The target was the (+)RNA virus helicase C-terminal domain of movement and silencing protein TGBp1 from Indian citrus ringspot virus.

Target sequence: PTTHRFGHSTAEFLTSLGIETYAHKPDRLTIANIFKTEPHGQVIACDLDTQQLAARHSLDYLRPCQSIGKTFKDTTILISHELNRDTLTKEIYIALTRHTNSVTILTPDAPSTSS

Starting nanobody, numbered sequentially along the chain: QVQLVETGGGLVQPGGSLRLSCTASGFTYSIYDLNWVRQAPGKGLEWLSGIGTGNGTTYYADSVKGRFTISRDNAKNTLYLQMNSLQPDDTAVYFCAKGSGLRPEPSRNVDEFAYWGQGTQVTVSS

Here is the predicted structure of the unmutated complex.
Amino acid sequence: PTTHRFGHSTAEFLTSLGIETYAHKPDRLTIANIFKTEPHGQVIACDLDTQQLAARHSLDYLRPCQSIGKTFKDTTILISHELNRDTLTKEIYIALTRHTNSVTILTPDAPSTSS
Amino acid sequence: QVQLVETGGGLVQPGGSLRLSCTASGFTYSIYDLNWVRQAPGKGLEWLSGIGTGNGTTYYADSVKGRFTISRDNAKNTLYLQMNSLQPDDTAVYFCAKGSGLRPEPSRNVDEFAYWGQGTQVTVSS
């Protein structure tokens, strides 16, 4: 399937997770540690644990179902576990595909970004 | 942007009390995982106290337990440090600080703090 919303980096990532996906434009996908990285853009919290965490920080966030049909330039998605072929859900797929420019995936298991 | 501003420092006699305030602004969300840190003359940074998210669980370094009380007024987006029984060794610049990211509890490692206020001077002297 071909998309016009998100780009090449996200399409390759989804393909690596078992969802064959094509795109024709650039974008950026970053995976980082939720405890070390500031969210930016539109936040989408993909599970109850991350929704509770976002609420405790008074973060302006959407649940994946609330993001259906919406498009954002940049998104940050929050996931309480490692994302791989076995943990990809419909909710996570919806959250991963809302951006036109960049998506940042924050998980507790991601390594700290080094500088 | 993000700004943390401390107030309430000053000169106080030994045994006295002082309340510091830290007002946060410029975040896209309210902040709750805030910390107090001090630096005495010629010494390194010492983490003193932090307040976490949710129910506002409070944490204290052993050096200030029982004398200092951290609290938060969410309506004013302000963190407080009530300091009682102050002694000359409490003389320092006091900072408000926050780590990066969405932490459920404050970091006690000052090297992990990404946001700092300018500091407020507390001097305990006769």

All structures and outcomes here were computed, and none was measured in an experiment.

## Mutant 1

The nanobody first received Asp33→Tyr + Arg103→Leu, in its binding loops CDR1 and CDR3. The starting design had no reliable placement on the target, so the old contacts were unknown. Predicted binding was reduced. The mutant's placement was also uncertain, and the start remained the working design.

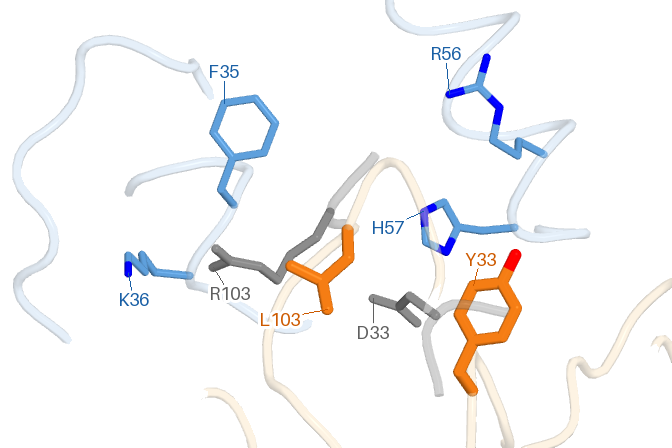
Asp33→Tyr + Arg103→Leu, with old side chains gray, new ones orange, and target Phe35, Lys36, Arg56 and His57 blue. The close-ups each come from a single predicted structure, whose polar contacts are dashed; the text follows the consensus of the predictions, so the two can differ.

## Mutant 2

Thr53→Tyr + Leu102→Thr enlarged a CDR2 residue and made a CDR3 residue smaller and more polar, again without known contacts. The pair was inferior by the score. No trustworthy structure emerged to explain why.

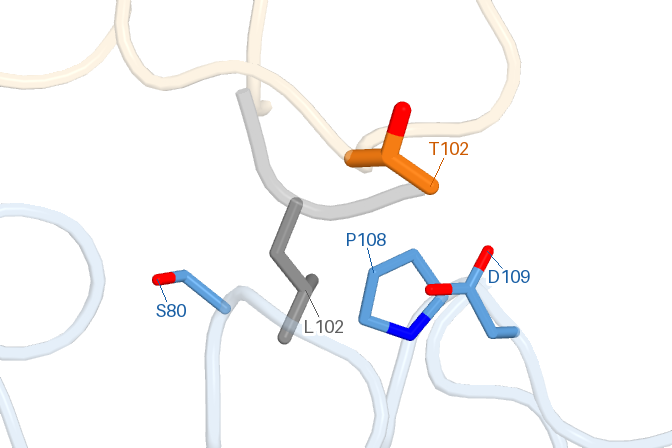
Leu102→Thr, with the old binder overlaid on the new pose, and target Ser80, Pro108 and Asp109.

## Mutant 3

Gly101→Asn + Tyr115→Lys altered two CDR3 residues whose partners were likewise unknown. By the model, this mutant was less likely to bind. Its position on the target stayed unresolved, as did the cause.

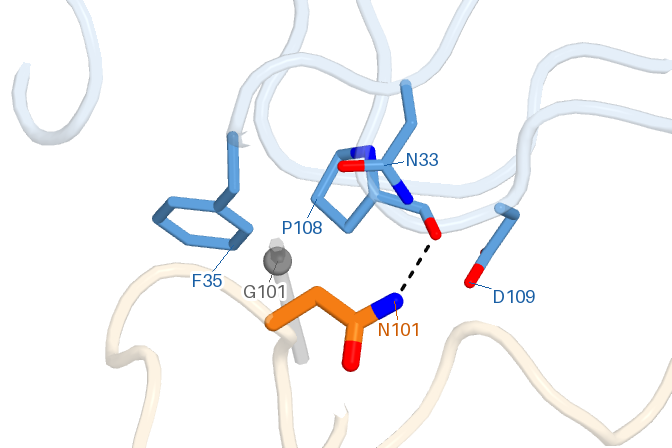
Gly101→Asn, with the old binder overlaid on the new pose, and target Asn33, Phe35, Pro108 and Asp109.

## Mutant 4

Ser100→Gly + Pro104→Glu loosened the CDR3 backbone and added a negative charge, at positions with no assignable contacts. Predicted binding improved, and this became the working design.

An interface could now be read. Gly100 lay lightly against the target loop from Phe35 to Glu38, while Glu104 rested on target Leu53 and formed a salt bridge with target Arg56, both helix residues. Either a closer approach to the loop or the charge pairing may have helped.

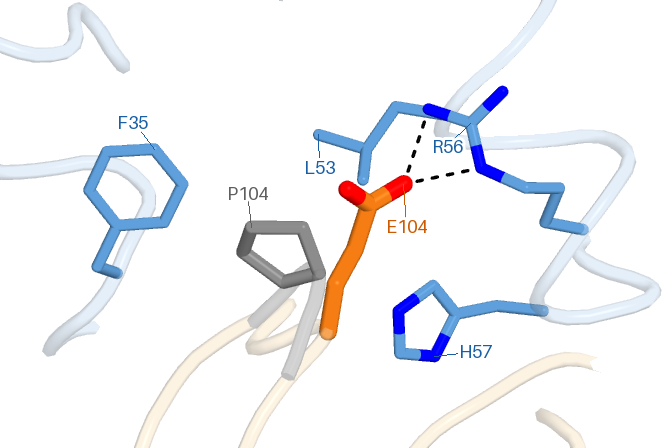
Pro104→Glu beside target Phe35, Leu53, Arg56 and His57.

## Mutant 5

Ile31→Asn + Glu104→Pro replaced a CDR1 residue that had no consistent partner and returned position 104 to proline, giving up the salt bridge to target Arg56. The mutant was predicted to bind far more tightly and became the working design.

Asn31 hydrogen-bonded with target His57 and leaned on target Ser58. Pro104 kept the contact with target Leu53, and its backbone bonded to target Arg56. That arginine also gained a salt bridge from binder Asp33 and a backbone hydrogen bond from binder Arg103. At target Glu38, binder Tyr32 replaced Tyr29 as a hydrogen-bond partner, and binder Tyr115 lost its packing. Proline may have stiffened CDR3 while asparagine anchored CDR1, but their shares could not be separated.

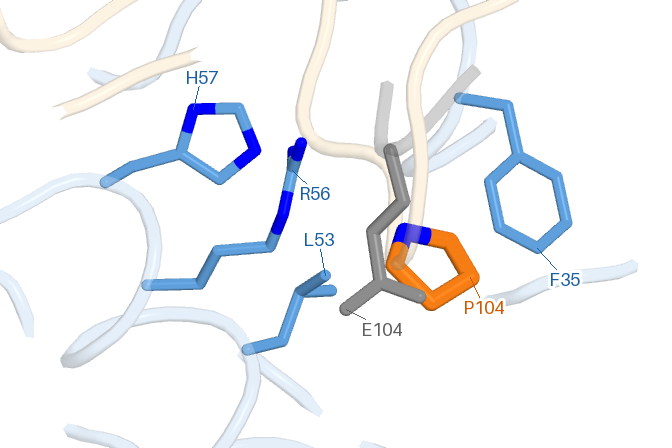
Glu104→Pro beside target Phe35, Leu53, Arg56 and His57.

## Mutant 6

Gly100→Pro + Arg103→Gly changed two residues that hydrogen-bonded through their backbones, Gly100 to target Thr37 and Glu38, and Arg103 to target Arg56 and His57. Predicted binding was greatly reduced.

Pro100 pressed against target Lys36, Gly103 only grazed the target, and binder Asn31 and Tyr32 lost hydrogen bonds. Proline has no backbone NH to donate and glycine makes a loop floppier, so either could have upset the backbone pairing.

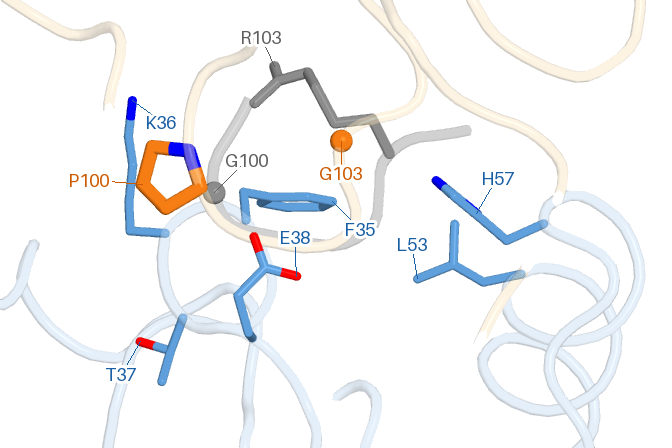
Gly100→Pro + Arg103→Gly with target Phe35 to Glu38, Leu53 and His57.

## Mutant 7

Leu102→Tyr replaced a side chain nestled among target Pro39, Leu53, His57, Leu59 and Leu78, on a residue whose backbone paired with target Ile34. This single edit left the nanobody far less likely to bind, by the model. No dependable placement remained. The largely hydrophobic pocket probably suited leucine's size and shape and could not take a longer ring with a polar tip.

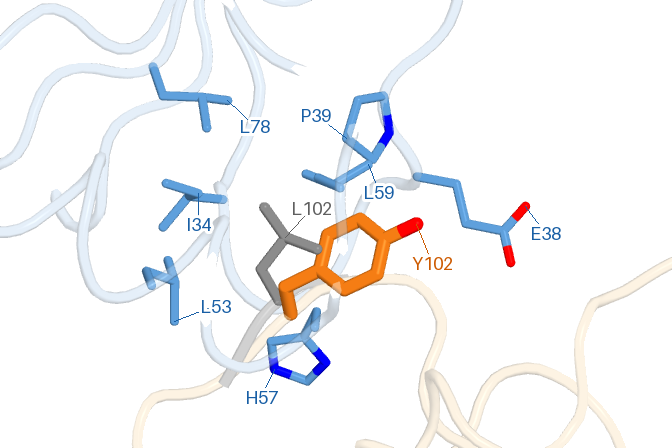
Leu102→Tyr among target Ile34, Pro39, Leu53, His57, Leu59 and Leu78.

## Mutant 8

Gly99→His + Gly100→Tyr put rings on adjacent CDR3 glycines. Gly99 had only brushed target Glu38, whereas Gly100 had paired with the backbone of target Thr37 and Glu38. The mutant was predicted to bind more weakly.

His99 made little contact, and Tyr100 lay on target Lys36 without the backbone bonds. Added bulk plausibly held the two backbones apart, though neither edit was tested alone.

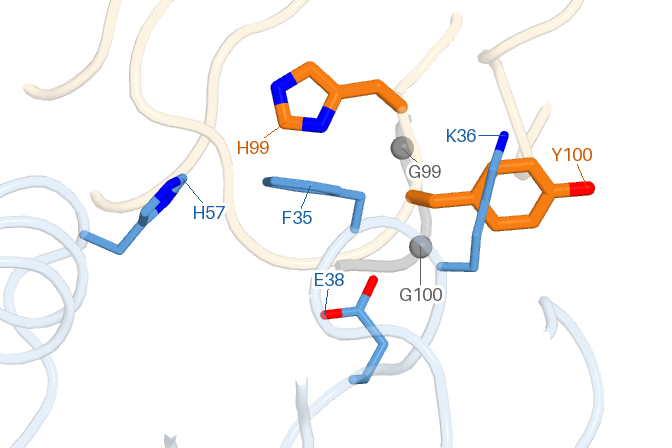
Gly99→His + Gly100→Tyr near target Phe35, Lys36, Glu38 and His57.

## Mutant 9

Tyr32→Val + Lys98→Leu exchanged two partners of target Glu38 for hydrophobic residues. Tyr32 in CDR1 had hydrogen-bonded to it and also touched target His57, while Lys98 in CDR3 had supplied a salt bridge. By the score, the result was far inferior, and it could not be placed with confidence. Neither new side chain could bond to a carboxylate, which likely left the target's charge poorly satisfied.

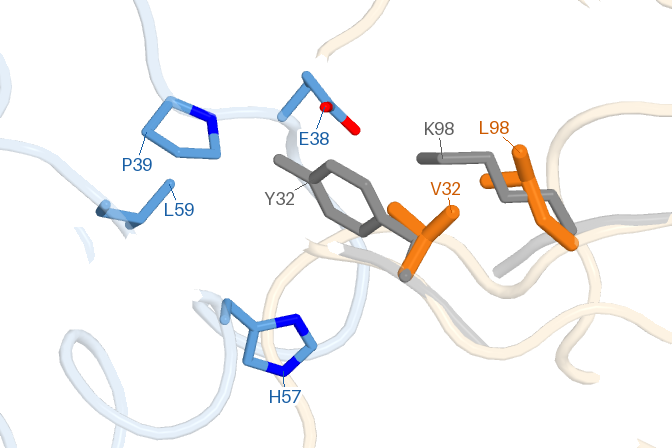
Tyr32→Val + Lys98→Leu, overlaid on the earlier design's pose, with target Glu38, Pro39, His57 and Leu59.

## Mutant 10

Asp33→Tyr + Gly99→Pro replaced the CDR1 acid paired with target Arg56 and the glycine skimming target Glu38. Predicted binding was reduced.

Tyr33 settled against target His57, which binder Tyr32 no longer leaned on, and Pro99 stayed marginal. Hydrogen bonds from binder Tyr32 to target Glu38 and from binder Arg103 to target Arg56 disappeared. The missing salt bridge was a plausible cause, though proline may also have reshaped CDR3.

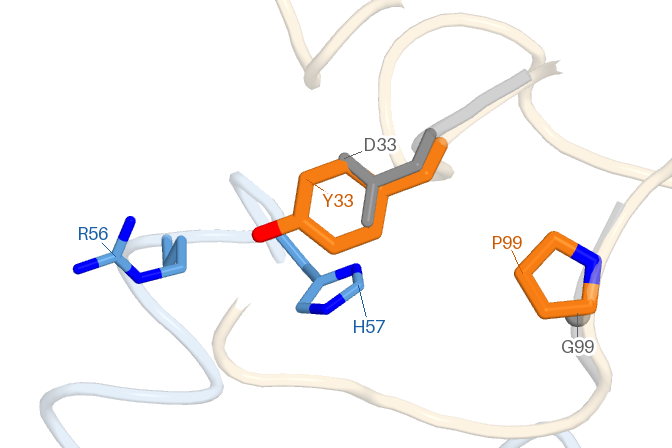
Asp33→Tyr + Gly99→Pro with target Arg56 and His57.

## Mutant 11

In Arg103→Gly + Glu105→Arg, the first residue had made backbone bonds to target Arg56 and His57, and the second had just reached that arginine. The mutant was predicted to bind much more weakly, and its contacts could not be trusted. Both mutants carrying Gly103 fared badly, hinting at a slackened loop, but a positive charge near target Arg56 could also have been responsible here.

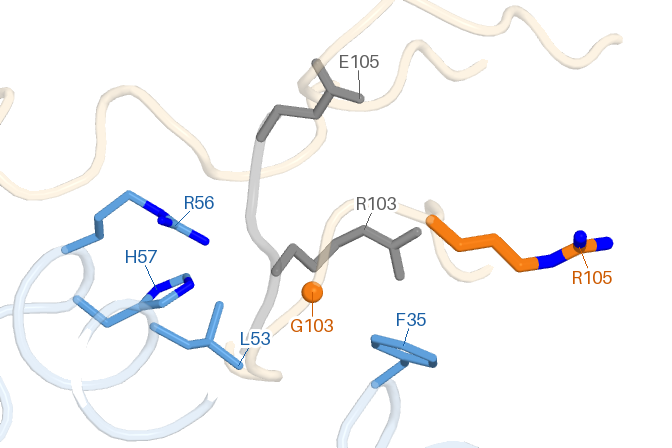
Arg103→Gly + Glu105→Arg near target Phe35, Leu53, Arg56 and His57.

## Mutant 12

Gly99→Gln + Gly101→Gln added long polar side chains. Gly99 had sat by target Glu38, and Gly101 had skirted target Ile34 to Glu38 and His57. The model rated binding far less likely and gave no convincing placement. Crowding at position 101, with so many target residues nearby, seemed the likelier cause, though the pair could not establish it.

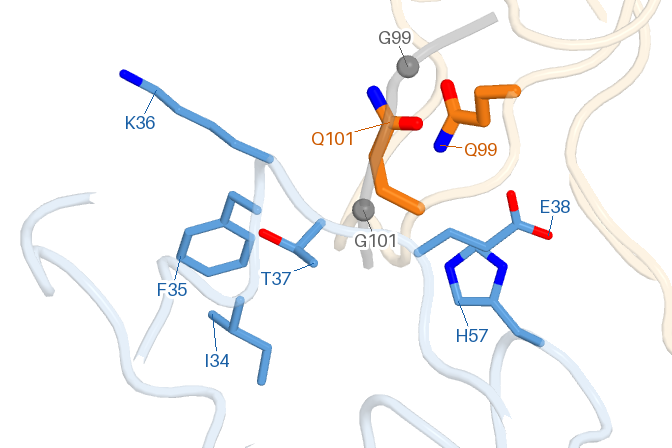
Gly99→Gln + Gly101→Gln with target Ile34 to Glu38 and His57.

## Mutant 13

Asp33→Glu lengthened the acid paired with target Arg56 by one methylene group. Predicted binding was sharply reduced.

Glu33 found no stable partner, and binder Arg103 and Pro104 lost their backbone bonds to target Arg56. Since the charge was the same, reach probably mattered: aspartate may have held the arginine just where CDR3 could also engage it.

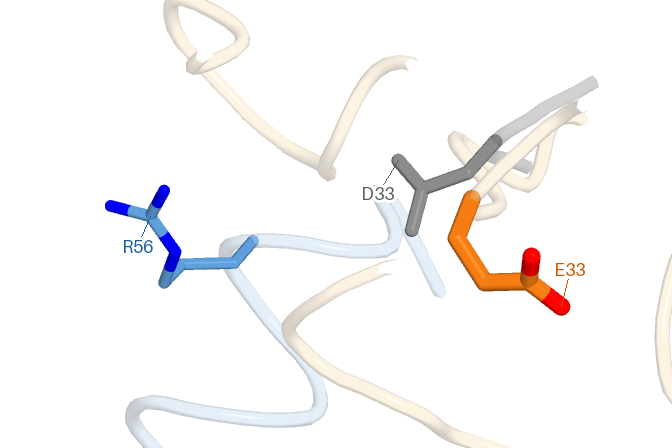
Asp33→Glu beside target Arg56.

## Mutant 14

Gly99→Arg put a large positive side chain where glycine had made glancing contact with target Glu38. Predicted binding was essentially unchanged, and the edit was not kept.

Arg99 merely brushed target Phe35. Binder Gly101 gained a backbone bond to that residue, and binder Glu112 met target Phe35 and Lys36, but the salt bridges from binder Asp33 and Lys98 were lost. Gains and losses may have cancelled; position 99 apparently did not require glycine.

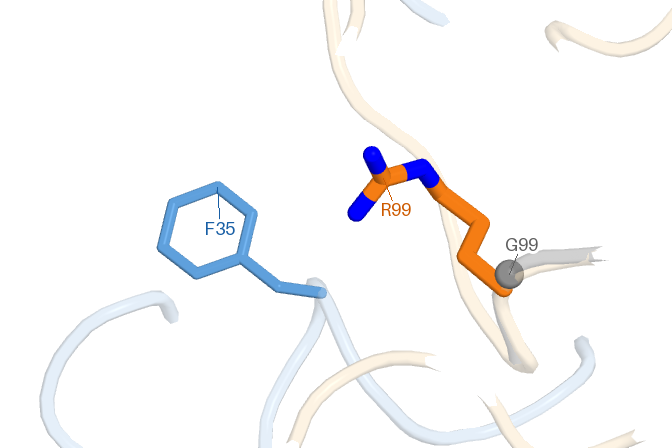
Gly99→Arg beside target Phe35.

## Mutant 15

Gly101→Leu changed only the glycine running along target Ile34 to Glu38. The mutant was far inferior by the score and had no credible placement. This isolated edit suggested there was little room for a side chain, consistent with the earlier mutants carrying asparagine or glutamine there.

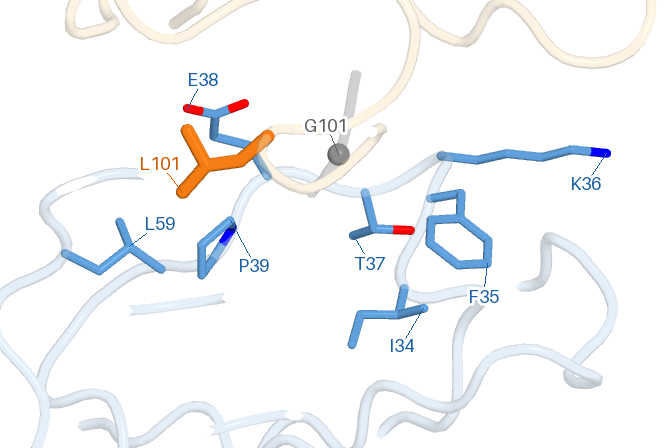
Gly101→Leu with target Ile34 to Pro39 and Leu59.

## Mutant 16

Gly52→Glu added an acid at a CDR2 position with no lasting target contact. The mutant was predicted to bind more tightly and became the working design.

Glu52 joined binder Asp33 in forming a salt bridge with target Arg56, and binder Thr53 closed against the same arginine. Binder Tyr115 took over from Tyr32 in hydrogen-bonding to target Glu38, while binder Asn31 lost its bond to the backbone of target His57. The benefit probably came from giving the arginine another partner without displacing the existing one.

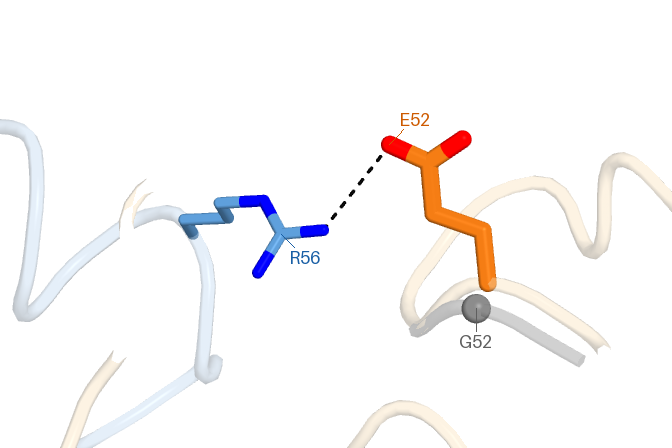
Gly52→Glu beside target Arg56.

## What the predictions favored

Mutant 16 ranked best overall. It differed from the start by Ile31→Asn + Gly52→Glu + Ser100→Gly, was far superior to it by the score, and had a confidently modelled interface.

Final sequence: QVQLVETGGGLVQPGGSLRLSCTASGFTYSNYDLNWVRQAPGKGLEWLSGIETGNGTTYYADSVKGRFTISRDNAKNTLYLQMNSLQPDDTAVYFCAKGGGLRPEPSRNVDEFAYWGQGTQVTVSS

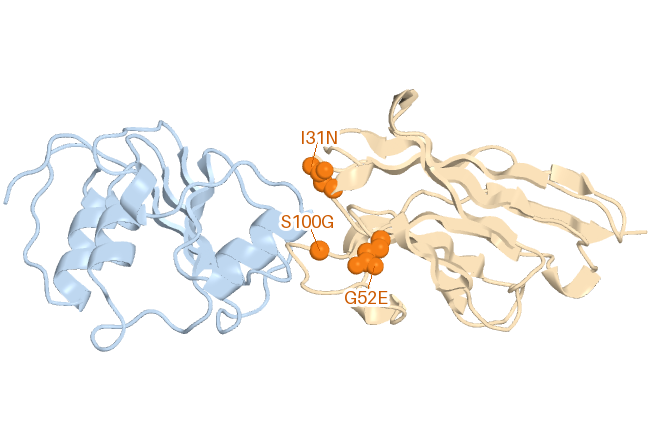
The final complex, with the target pale blue, the binder pale orange, and side chains that differ from the start as orange spheres.

The predictions favored a hydrophobic anchor flanked by matched charges. Binder Leu102 filled the pocket of target Pro39, Leu53, His57, Leu59 and Leu78. Target Arg56 was best served by a short acid at binder position 33 and glutamate at 52, assisted by Thr53. Target Glu38 was met by the binder's positive Lys98 and a tyrosine hydrogen bond, and target His57 by the binder's polar Asn31 and aromatic Tyr32.

The model also preferred a CDR3 able to bond through its backbone, with glycines at 100 and 101 and with Arg103 and Pro104 following the anchor, although of these four only position 101 was tested alone. The clearest things to avoid were bulk at 101, tyrosine at 102 and a longer acid at 33. Paired edits further argued against proline or tyrosine at 100, glycine at 103, and hydrophobic replacements for the partners of target Glu38.